Recognizing a bacterial phosphatase with a small helical protein

The target is D,D-heptose 1,7-bisphosphate phosphatase from Litorivicinus lipolyticus, an enzyme that belongs to the pathway making heptose for the bacterial outer surface. The binder is a minibinder of 78 residues. Structures and outcomes alike are computed here, not measured, so a "stronger" or "weaker" binder always means a predicted one.

Target sequence: MLPRVVILDRDGVINRDRDDYVKSAAQWEPEKGAIEAIAKLRALGCWVGIATNQSGLARGLFSSADLDAMHQKLRGLVRAHGHEINAIAHCFHLPDAGCLCRKPETGLLHQLQTAYGKSFVSRETCMVGDSHKDLLAAAAFGIPAVLVRTGKGRLTEKHQAIKNPVFDSLKHWVDSLA

Starting design: MSLVDRIARQAAELAEATGDEEKARELLESLREALEAEDAADDDEDGEAARERRRERLMSLKYDRMYEAGLLPISVAQ

Computed backbone of the complex, before any changes:
């Protein structure tokens, strides 16, 4: 069934992941097929939100302006295909900050739901991630999730007891919808 | 620290990041009162599931109020 709402992790799903953080628009590079996949979701009528942990901000590795430039590059690539990402929510906290927004906490999903303007209906919503934190956040919020093998996804699949559906990439998952 | 205190403190952190100090102050005054009223009103039921529903409602209230006030740093397309 085609979801009405899709929530995407950024790093390792939309863009190539880096062990040393993505710190600038120049370092931000799309994952193969990801921009086309987002454009296809939008063309199918899906509301597309992004929920991303960005502790590099709190670590001082890049600025809010750098993050903004990365997201402007992403939006520009999607606009070149005639579409717009609906919302992007990020958490800037360190993992041990005790915040309510950094995945696996659910605050980013609450932010996206507010921007959507009504409750996410579980059977009409899907979250896509490459790490266990993504799957846990979705489960805690009460929506289904799929794992992709890009980014950290192969390690996640190897090291965790994953019961969620698994796809090789965002593009492969989106192609399966229609 | 109570759940309401944690939620209010995190709202203050996010609101201050916008740089609109007067608007943030006005939000935070009204938000704490609204969170406390919501927490108190939902107190007749105990258990893990009830505590999780209360947390979800308080989180939703926080983000809805911040969004309405223009104090939530979320990137939304026009």
């Amino acid at each position: 069934m085609l979801p009405r709402v899709v929530i995407l992790d950024r790093d390792g799903v939309i863009n190539r992941d880096r062990d040393d953080y993505v710190k600038s628009a120049a370092q931000w590079e799309p994952e193969k097929g990801a921009i086309e996949a987002i454009a296809k979701l939008r063309a199918l009528g899906c509301w597309v939100g992004i929920a991303t942990n960005q502790s590099g901000l709190a670590r001082g590795l890049f600025s809010s302006a750098d993050l903004d430039a990365m997201h402007q590059k992403l939006r520009g690539l999607v606009r070149a295909h005639g579409h717009e990402i609906n919302a992007i929510a990020h958490c800037f906290h360190l993992p041990d900050a005790g915040c309510l927004c950094r995945k696996p906490e659910t605050g980013l999903l609450h932010q996206l739901q507010t921007a959507y303007g009504k409750s996410f209906v579980s059977r009409e919503t899907c979250m896509v991630g490459d790490s266990h934190k993504d799957l846990l956040a979705a489960a805690a919020f009460g929506i289904p999730a799929v794992l992709v093998r890009t980014g950290k996804g192969r390690l996640t699949e190897k090291h965790q007891a994953i019961k969620n559906p698994v796809f090789d990439s965002l593009k492969h998952w989106v192609d399966s919808l229609a | 620290m109570s759940l309401v205190d944690r939620i209010a403190r995190q709202a203050a952190e996010l609101a201050e990041a916008t740089g609109d100090e007067e608007k943030a102050r006005e939000l935070l005054e009204s938000l704490r009162e609204a969170l406390e009223a919501e927490d108190a009103a939902d107190d007749d039921e105990d258990g893990e599931a009830a505590r999780e529903r209360r947390r979800e409602r308080l989180m939703s209230l926080k983000y809805d109020r911040m969004y309405e006030a223009g104090l939530l740093p979320i990137s939304v397309a026009q």

The starting design touches the target with helix 1, helix 3 and the loop at its C-terminal end. On helix 1, the side chain of Q10 hydrogen-bonds to the backbone of target G98 and L100, while E13 meets target F92 and H93. On helix 3, R55 forms a salt bridge with target E105, E56 and M59 lie against target H110, Y63 covers target G107, H110 and Q111, and D64 and Y67 reach target T114. In the loop, L72 and I74 sit on a largely nonpolar patch around target A89, Q111 and L112, S75 bonds to target R75 and I88, and A77 fits beside target E84 and N86. Each candidate below changes the best design so far, called the incumbent.

The first candidate combines E13N, Y63W and V76T, and it is a far poorer predicted binder than the starting design, which remains the incumbent. E13 had bonded to target H93, Y63 had covered the target helix at H110, and V76 had only grazed its surroundings. The model finds no reliable placement for the variant, so there are no new contacts to compare. Tryptophan is larger than tyrosine and asparagine lacks glutamate's charge, but the loss cannot be assigned to any one change.

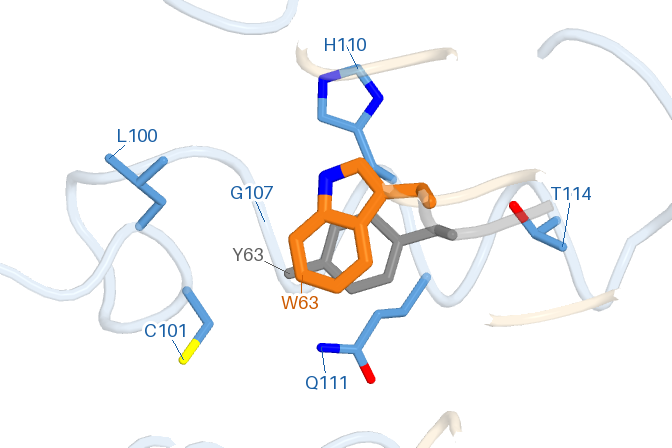
Y63W on helix 3, near target residues L100, C101, G107, H110, Q111 and T114. Each close-up shows one of several predicted models, with close polar atoms joined by dashes; the description keeps to bonds found in a majority of the models.

The next candidate makes one change in the loop, L72F, and the modelled interaction gets weaker. The incumbent stays. L72 rests on target Q111, and with phenylalanine in its place the complex is no longer placed with confidence. The bulkier aromatic ring may be too large for this spot.

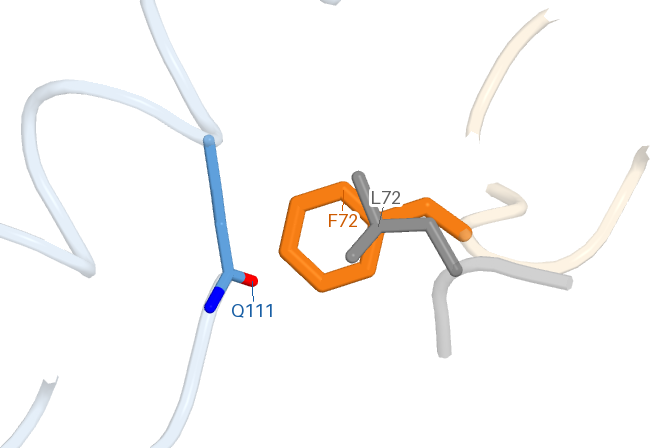
L72F beside target Q111, with the variant laid onto the earlier design's pose.

Q10N, E13Q and M59F are tried together, and the candidate scores about level with the incumbent, which is kept. N10 still touches target L100 but loses the hydrogen bonds to the loop backbone, and Q13 keeps only its contact with target H93. F59 holds the same neighbors as M59, target L100 and H110. A17 now meets target F92, while E56 lets go of target H110. Small gains and losses may cancel, though the separate effects are hidden.

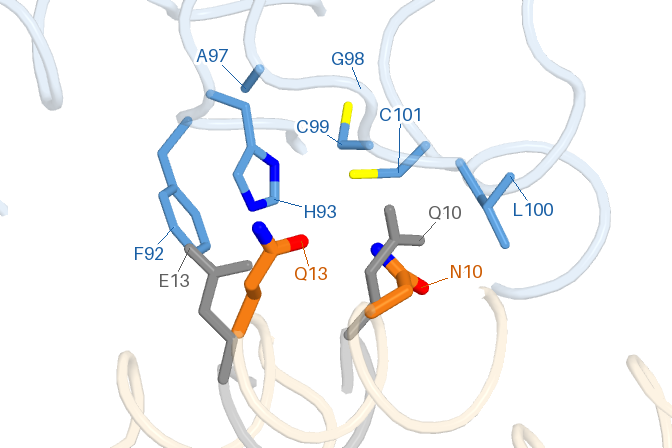
Q10N and E13Q on helix 1, near target residues F92, H93, A97, G98, C99, L100 and C101.

A single change on helix 3, M59I, is expected to give a stronger binder, and this candidate becomes the incumbent. Both side chains are nonpolar, and both lie against target L100 and H110. The listed contacts are the same before and after, so they do not explain the gain.

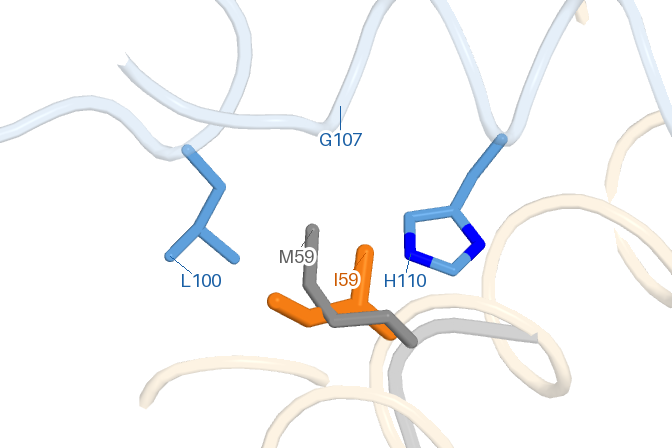
M59I on helix 3, near target residues L100, G107 and H110.

I74L, in the C-terminal loop, makes a poorer predicted binder, and the incumbent holds. I74 touches target A89, Q111 and L112; L74 keeps the first two and loses L112. Leucine is as nonpolar as isoleucine and the same size, so the difference probably lies in its shape and how well it fills this patch.

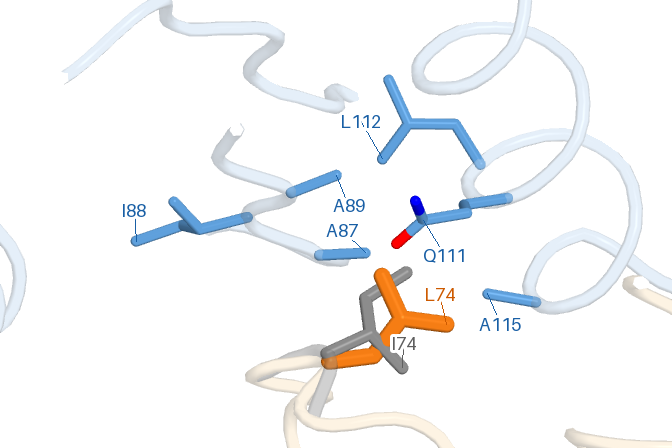
I74L in the loop, near target residues A87, I88, A89, Q111, L112 and A115.

On helix 1, A17E scores below the incumbent, which stays in place. A17 has no steady contact with the target, whereas E17 reaches target F92. A new contact is therefore no guarantee of a better prediction. Here it sets a charged side chain against a nonpolar ring, which is a plausible cost.

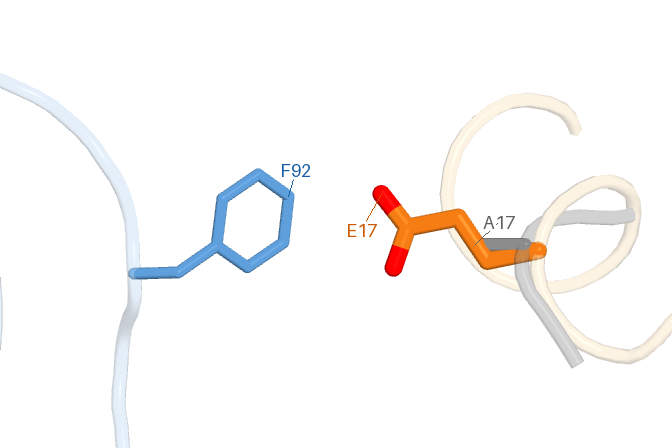
A17E on helix 1, near target residue F92.

I59L, D64G and L72F come together in one candidate, and the modelled interaction becomes much weaker. The incumbent is unchanged. In it, I59 lies on target L100 and H110, D64 hydrogen-bonds to target T114, and L72 covers target Q111. The variant has no dependable pose. Glycine has no side chain with which to replace the bond from D64, and L72F was already unfavorable alone, but the share of each change is unknown.

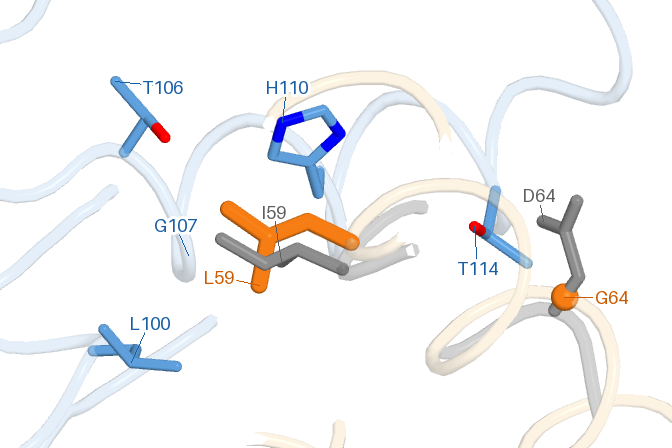
I59L and D64G on helix 3, near target residues L100, T106, G107, H110 and T114.

Another candidate alters three loop positions, L72E, I74F and V76S, and is expected to be a far weaker binder. The incumbent remains. L72 and I74 supply the nonpolar surface facing target A89, Q111 and L112, while V76 adds little. Again the model cannot settle on a placement. A charge at 72 and a bulky ring at 74 both suit a nonpolar patch of limited size poorly, though the trial does not separate them.

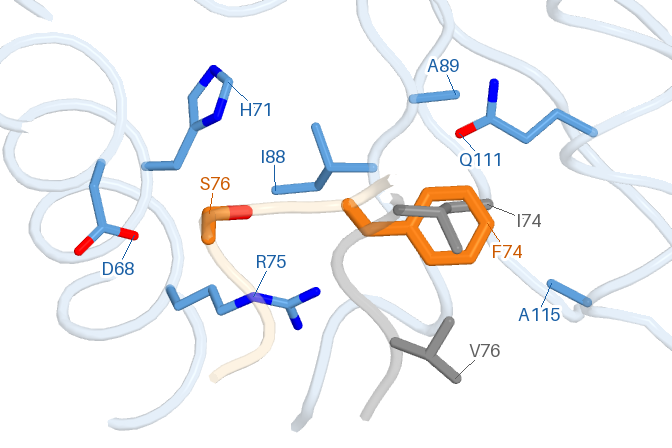
I74F and V76S in the loop, near target residues D68, H71, R75, I88, A89, Q111 and A115.

Q10M, E56D and A77R are combined, and the candidate scores far below the incumbent, which is retained. Before the changes, Q10 touches target L100, E56 hydrogen-bonds to target T106 and H110, and small A77 sits by target E84 and N86, with a backbone-to-backbone bond to N86. No confident complex is predicted afterward. Arginine is much larger than alanine and may not fit there, even with target E84 offering an opposite charge, but the other two changes could also matter.

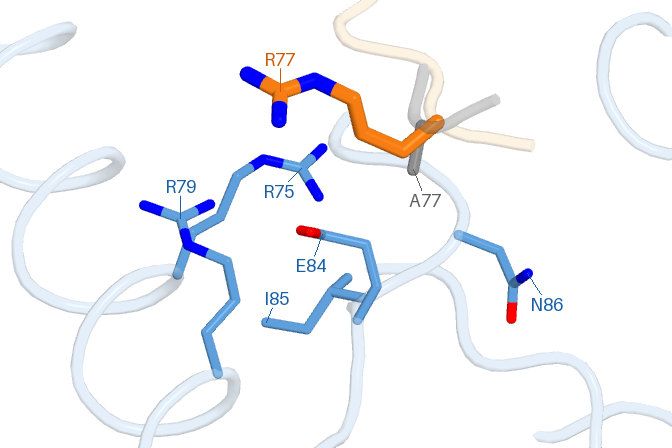
A77R in the loop, near target residues R75, R79, E84, I85 and N86.

E56H, alone on helix 3, leaves the predicted binding about where it was, and the incumbent is kept. E56 bonds to target T106 and H110; H56 gives up those bonds and lies against target H110 and F141 instead. Nearby, S60 gains a hydrogen bond to target H110 and I59 loses target L100. Polar contacts seem to be exchanged for aromatic ones at little net cost.

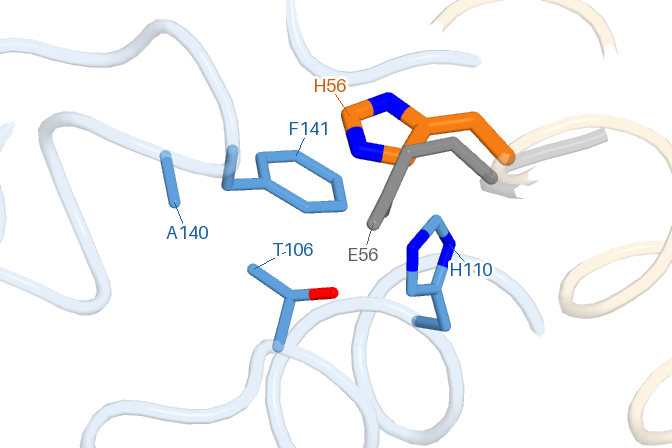
E56H on helix 3, near target residues T106, H110, A140 and F141.

V4S, K62L and S75D are made at once, and this candidate is a far better predicted binder. It becomes the incumbent. S4, like V4, has no steady contact, and L62 only grazes target L100. D75 keeps the backbone bonds of S75 to target R75 and I88 and adds a salt bridge to target R75. Elsewhere, the binder's R6 pairs with target E105 and touches L100, and E13 meets target H93, while I59 loses L100. The new charge pairing at 75 is the clearest direct gain, but the trial does not prove it is the cause.

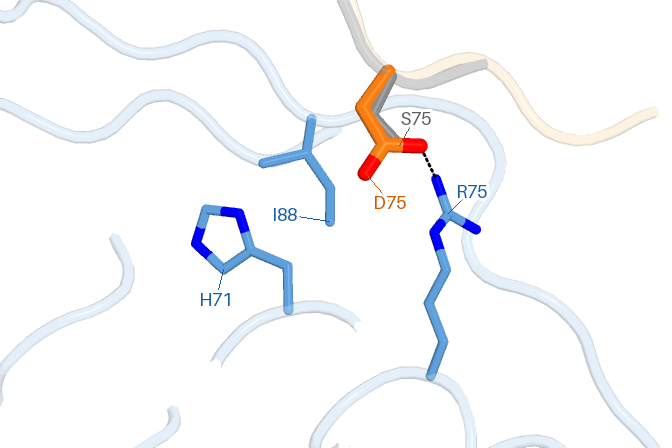
S75D in the loop, near target residues H71, R75 and I88.

E56H is tested again, now on the new incumbent, and the predicted strength is once more essentially unchanged. The incumbent stays. The bonds from E56 to target T106 and H110 disappear; H56 touches H110, and its side chain bonds to the backbone of target A140. As before, one set of contacts appears to stand in for another.

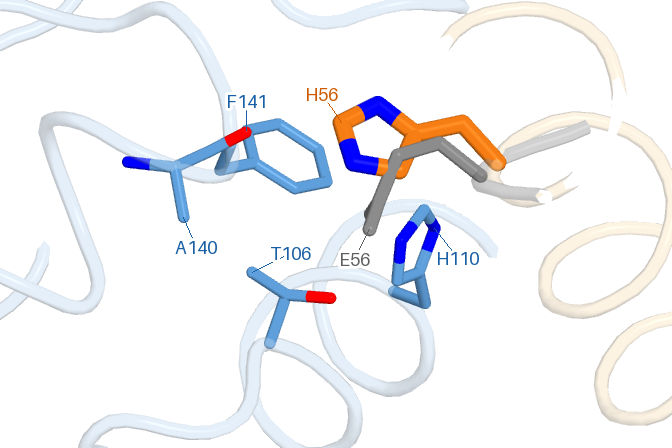
E56H on the newer design, near target residues T106, H110, A140 and F141.

Q10E, E56H and Y67I together give a weaker modelled interaction, so the incumbent holds. E10 gains a side-chain bond to the backbone of target L100, and H56 meets target H110 and F141 and bonds to the backbone of A140. I67 still touches target T114, as Y67 does, but E13 loses target H93 and Y63 loses target H110. Since E56H is neutral alone, the drop more likely involves the other changes or their combination.

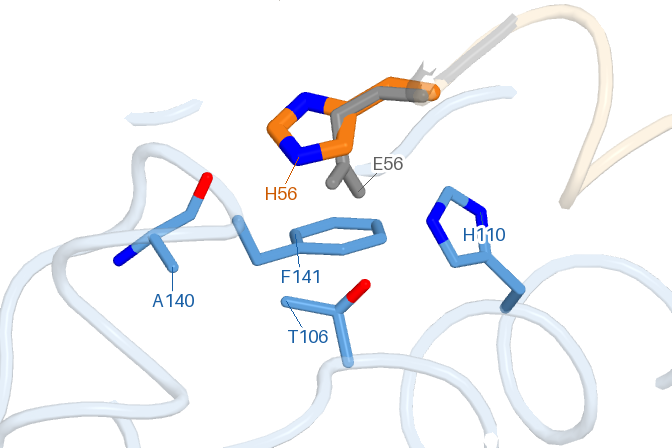
E56H, made together with Q10E and Y67I, near target residues T106, H110, A140 and F141.

E56Y, Y67R and L72I form a candidate that is expected to bind far more weakly, and the incumbent is not replaced. The whole binder shifts on the target. Y56 now lies against target R59 and L94, R67 bonds to the backbone of target H90 and touches F92, and I72 merely brushes H90 and F92. R6 loses its contacts with target G98, C99 and L100. With the pose itself altered, no single change can be blamed.

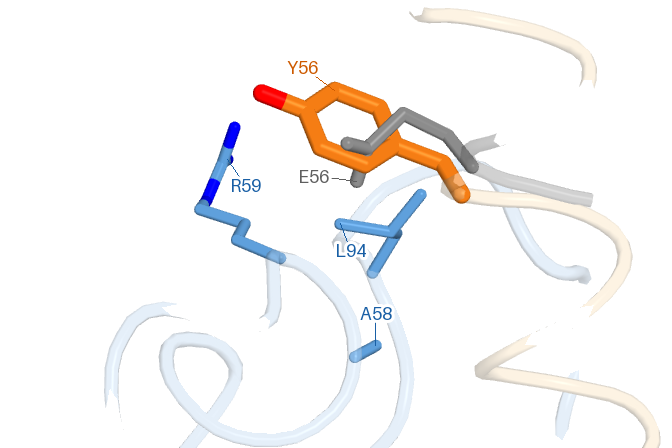
E56Y near target residues A58, R59 and L94, with the old binder laid onto the new pose.

Y63E, a lone change on helix 3, scores far below the incumbent, which remains. Y63 spreads over target G107, H110 and Q111, and with glutamate there the model offers no trustworthy pose. Exchanging a broad aromatic side chain for a smaller, charged one probably removes contact that this surface needs.

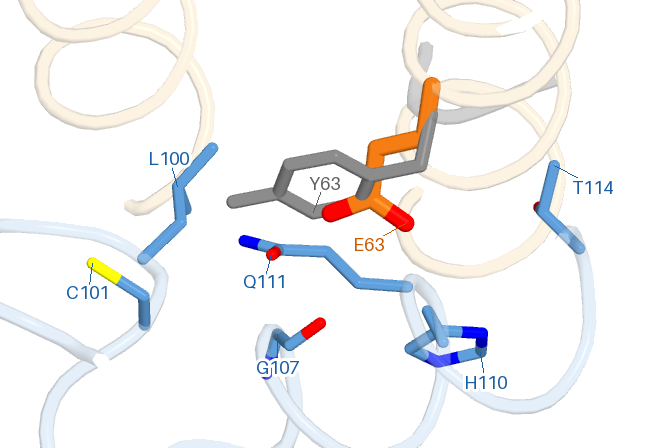
Y63E near target residues L100, C101, G107, H110, Q111 and T114, with the variant laid onto the earlier design's pose.

Q10E, E52F and E56H are introduced together, and the result is a better predicted binder, which becomes the incumbent. E10 touches target L100 and bonds through its side chain to that residue's backbone. F52, where E52 had no steady contact, now rests on target F141, and H56 meets H110 and F141 and bonds to the F141 backbone. On helix 1, I7 reaches target L100 and R9 bonds to the backbone of G98. Two aromatic residues near target F141 plausibly help, but the three changes are not separated.

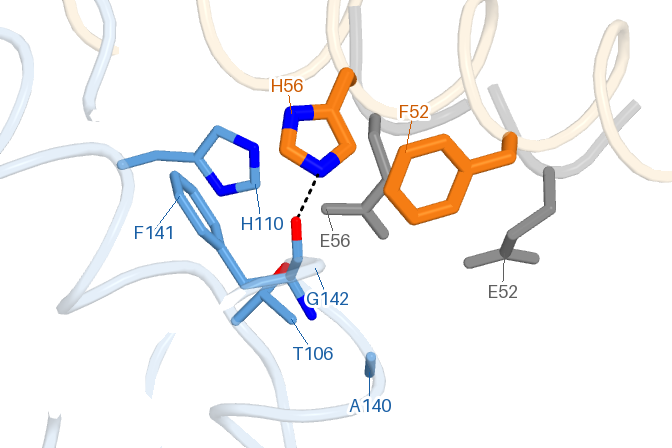
E56H and E52F on helix 3, near target residues T106, H110, A140, F141 and G142.

I59M, Y67I and I74L are combined, and the candidate is a poorer predicted binder than the incumbent, which is kept. M59 regains target L100 beside H110, I67 touches Q111 as well as T114, and S60 bonds to target Q113. L74 gains A115 but again loses L112. Extra contacts do not rescue the prediction, and the loss at L112 is at most part of the reason.

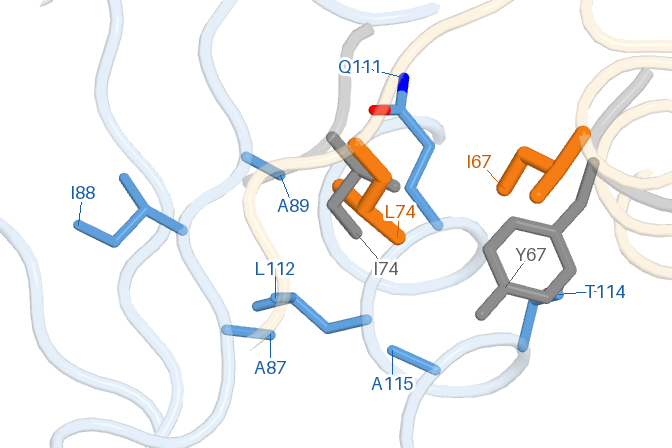
I74L and Y67I near target residues A87, I88, A89, Q111, L112, T114 and A115.

Y67I, made alone on helix 3, causes a large predicted loss, and the incumbent stands. I67 still touches target T114, but R9 loses its bond to the backbone of G98 and I74 loses target L112. Isoleucine has neither the aromatic ring nor the polar group of tyrosine, which may matter here. The same change in the preceding trio came with a smaller drop, so its effect depends on its surroundings.

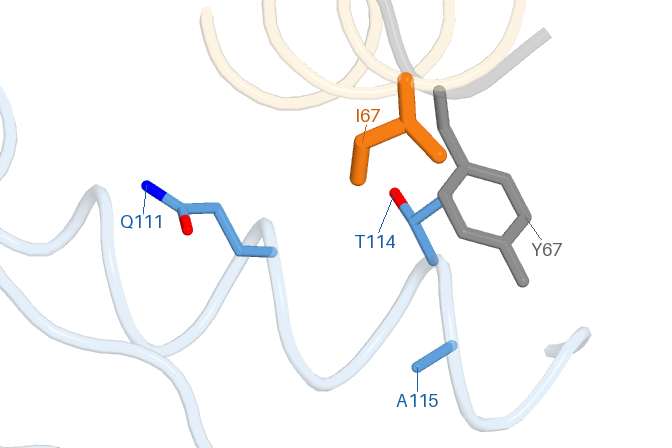
Y67I near target residues Q111, T114 and A115.

The best design overall is therefore the one carrying V4S, Q10E, E52F, E56H, M59I, K62L and S75D, and it is predicted to bind far better than the starting design.

Final design: MSLSDRIAREAAELAEATGDEEKARELLESLREALEAEDAADDDEDGEAARFRRRHRLISLLYDRMYEAGLLPIDVAQ

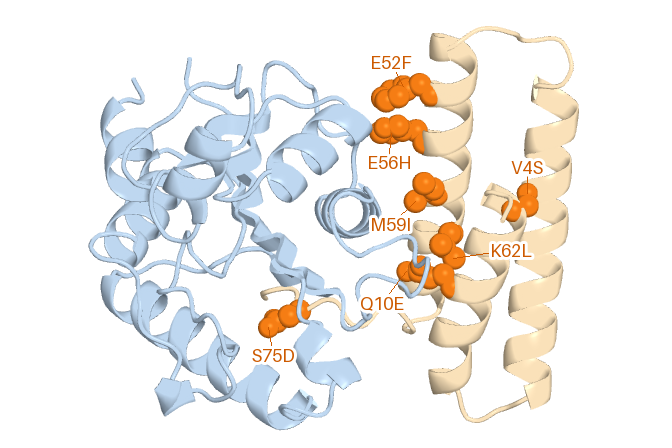
The whole final complex, target pale blue and binder pale orange, with the side chains that differ from the start as orange spheres.

What this target wants, as far as the predictions go, is a helical face with tyrosines at its center and a snug nonpolar loop beside it. Y63 and Y67 are the firmest requirements: Y63E and Y67I each cost a great deal alone. In the loop, the predictions favor leucine at 72 and isoleucine at 74, since L72F and I74L each do harm alone; a larger ring or a charge is best avoided there. Isoleucine is also favored at 59, where it improves on methionine.

Charge helps where it has a partner. Aspartate at 75 faces target R75 and arrives with the largest gain, though in company with two other changes. The binder's R6 and R55 both pair with target E105 in the final model and were never varied. Near target F141, phenylalanine at 52 and histidine at 56 belong to a favorable trio, yet histidine alone is neutral. Glutamate at 10 appears in one better and one worse trio, so its value stays open.

Some cautions follow. A charge at 17, against target F92, is disfavored. Arginine at 77 and glycine at 64 appear only in failing combinations, so keeping the small alanine and the aspartate is the safer choice, not a proven rule. Above all, more contacts do not always mean a better prediction: what matters is whether each side chain suits the surface it meets.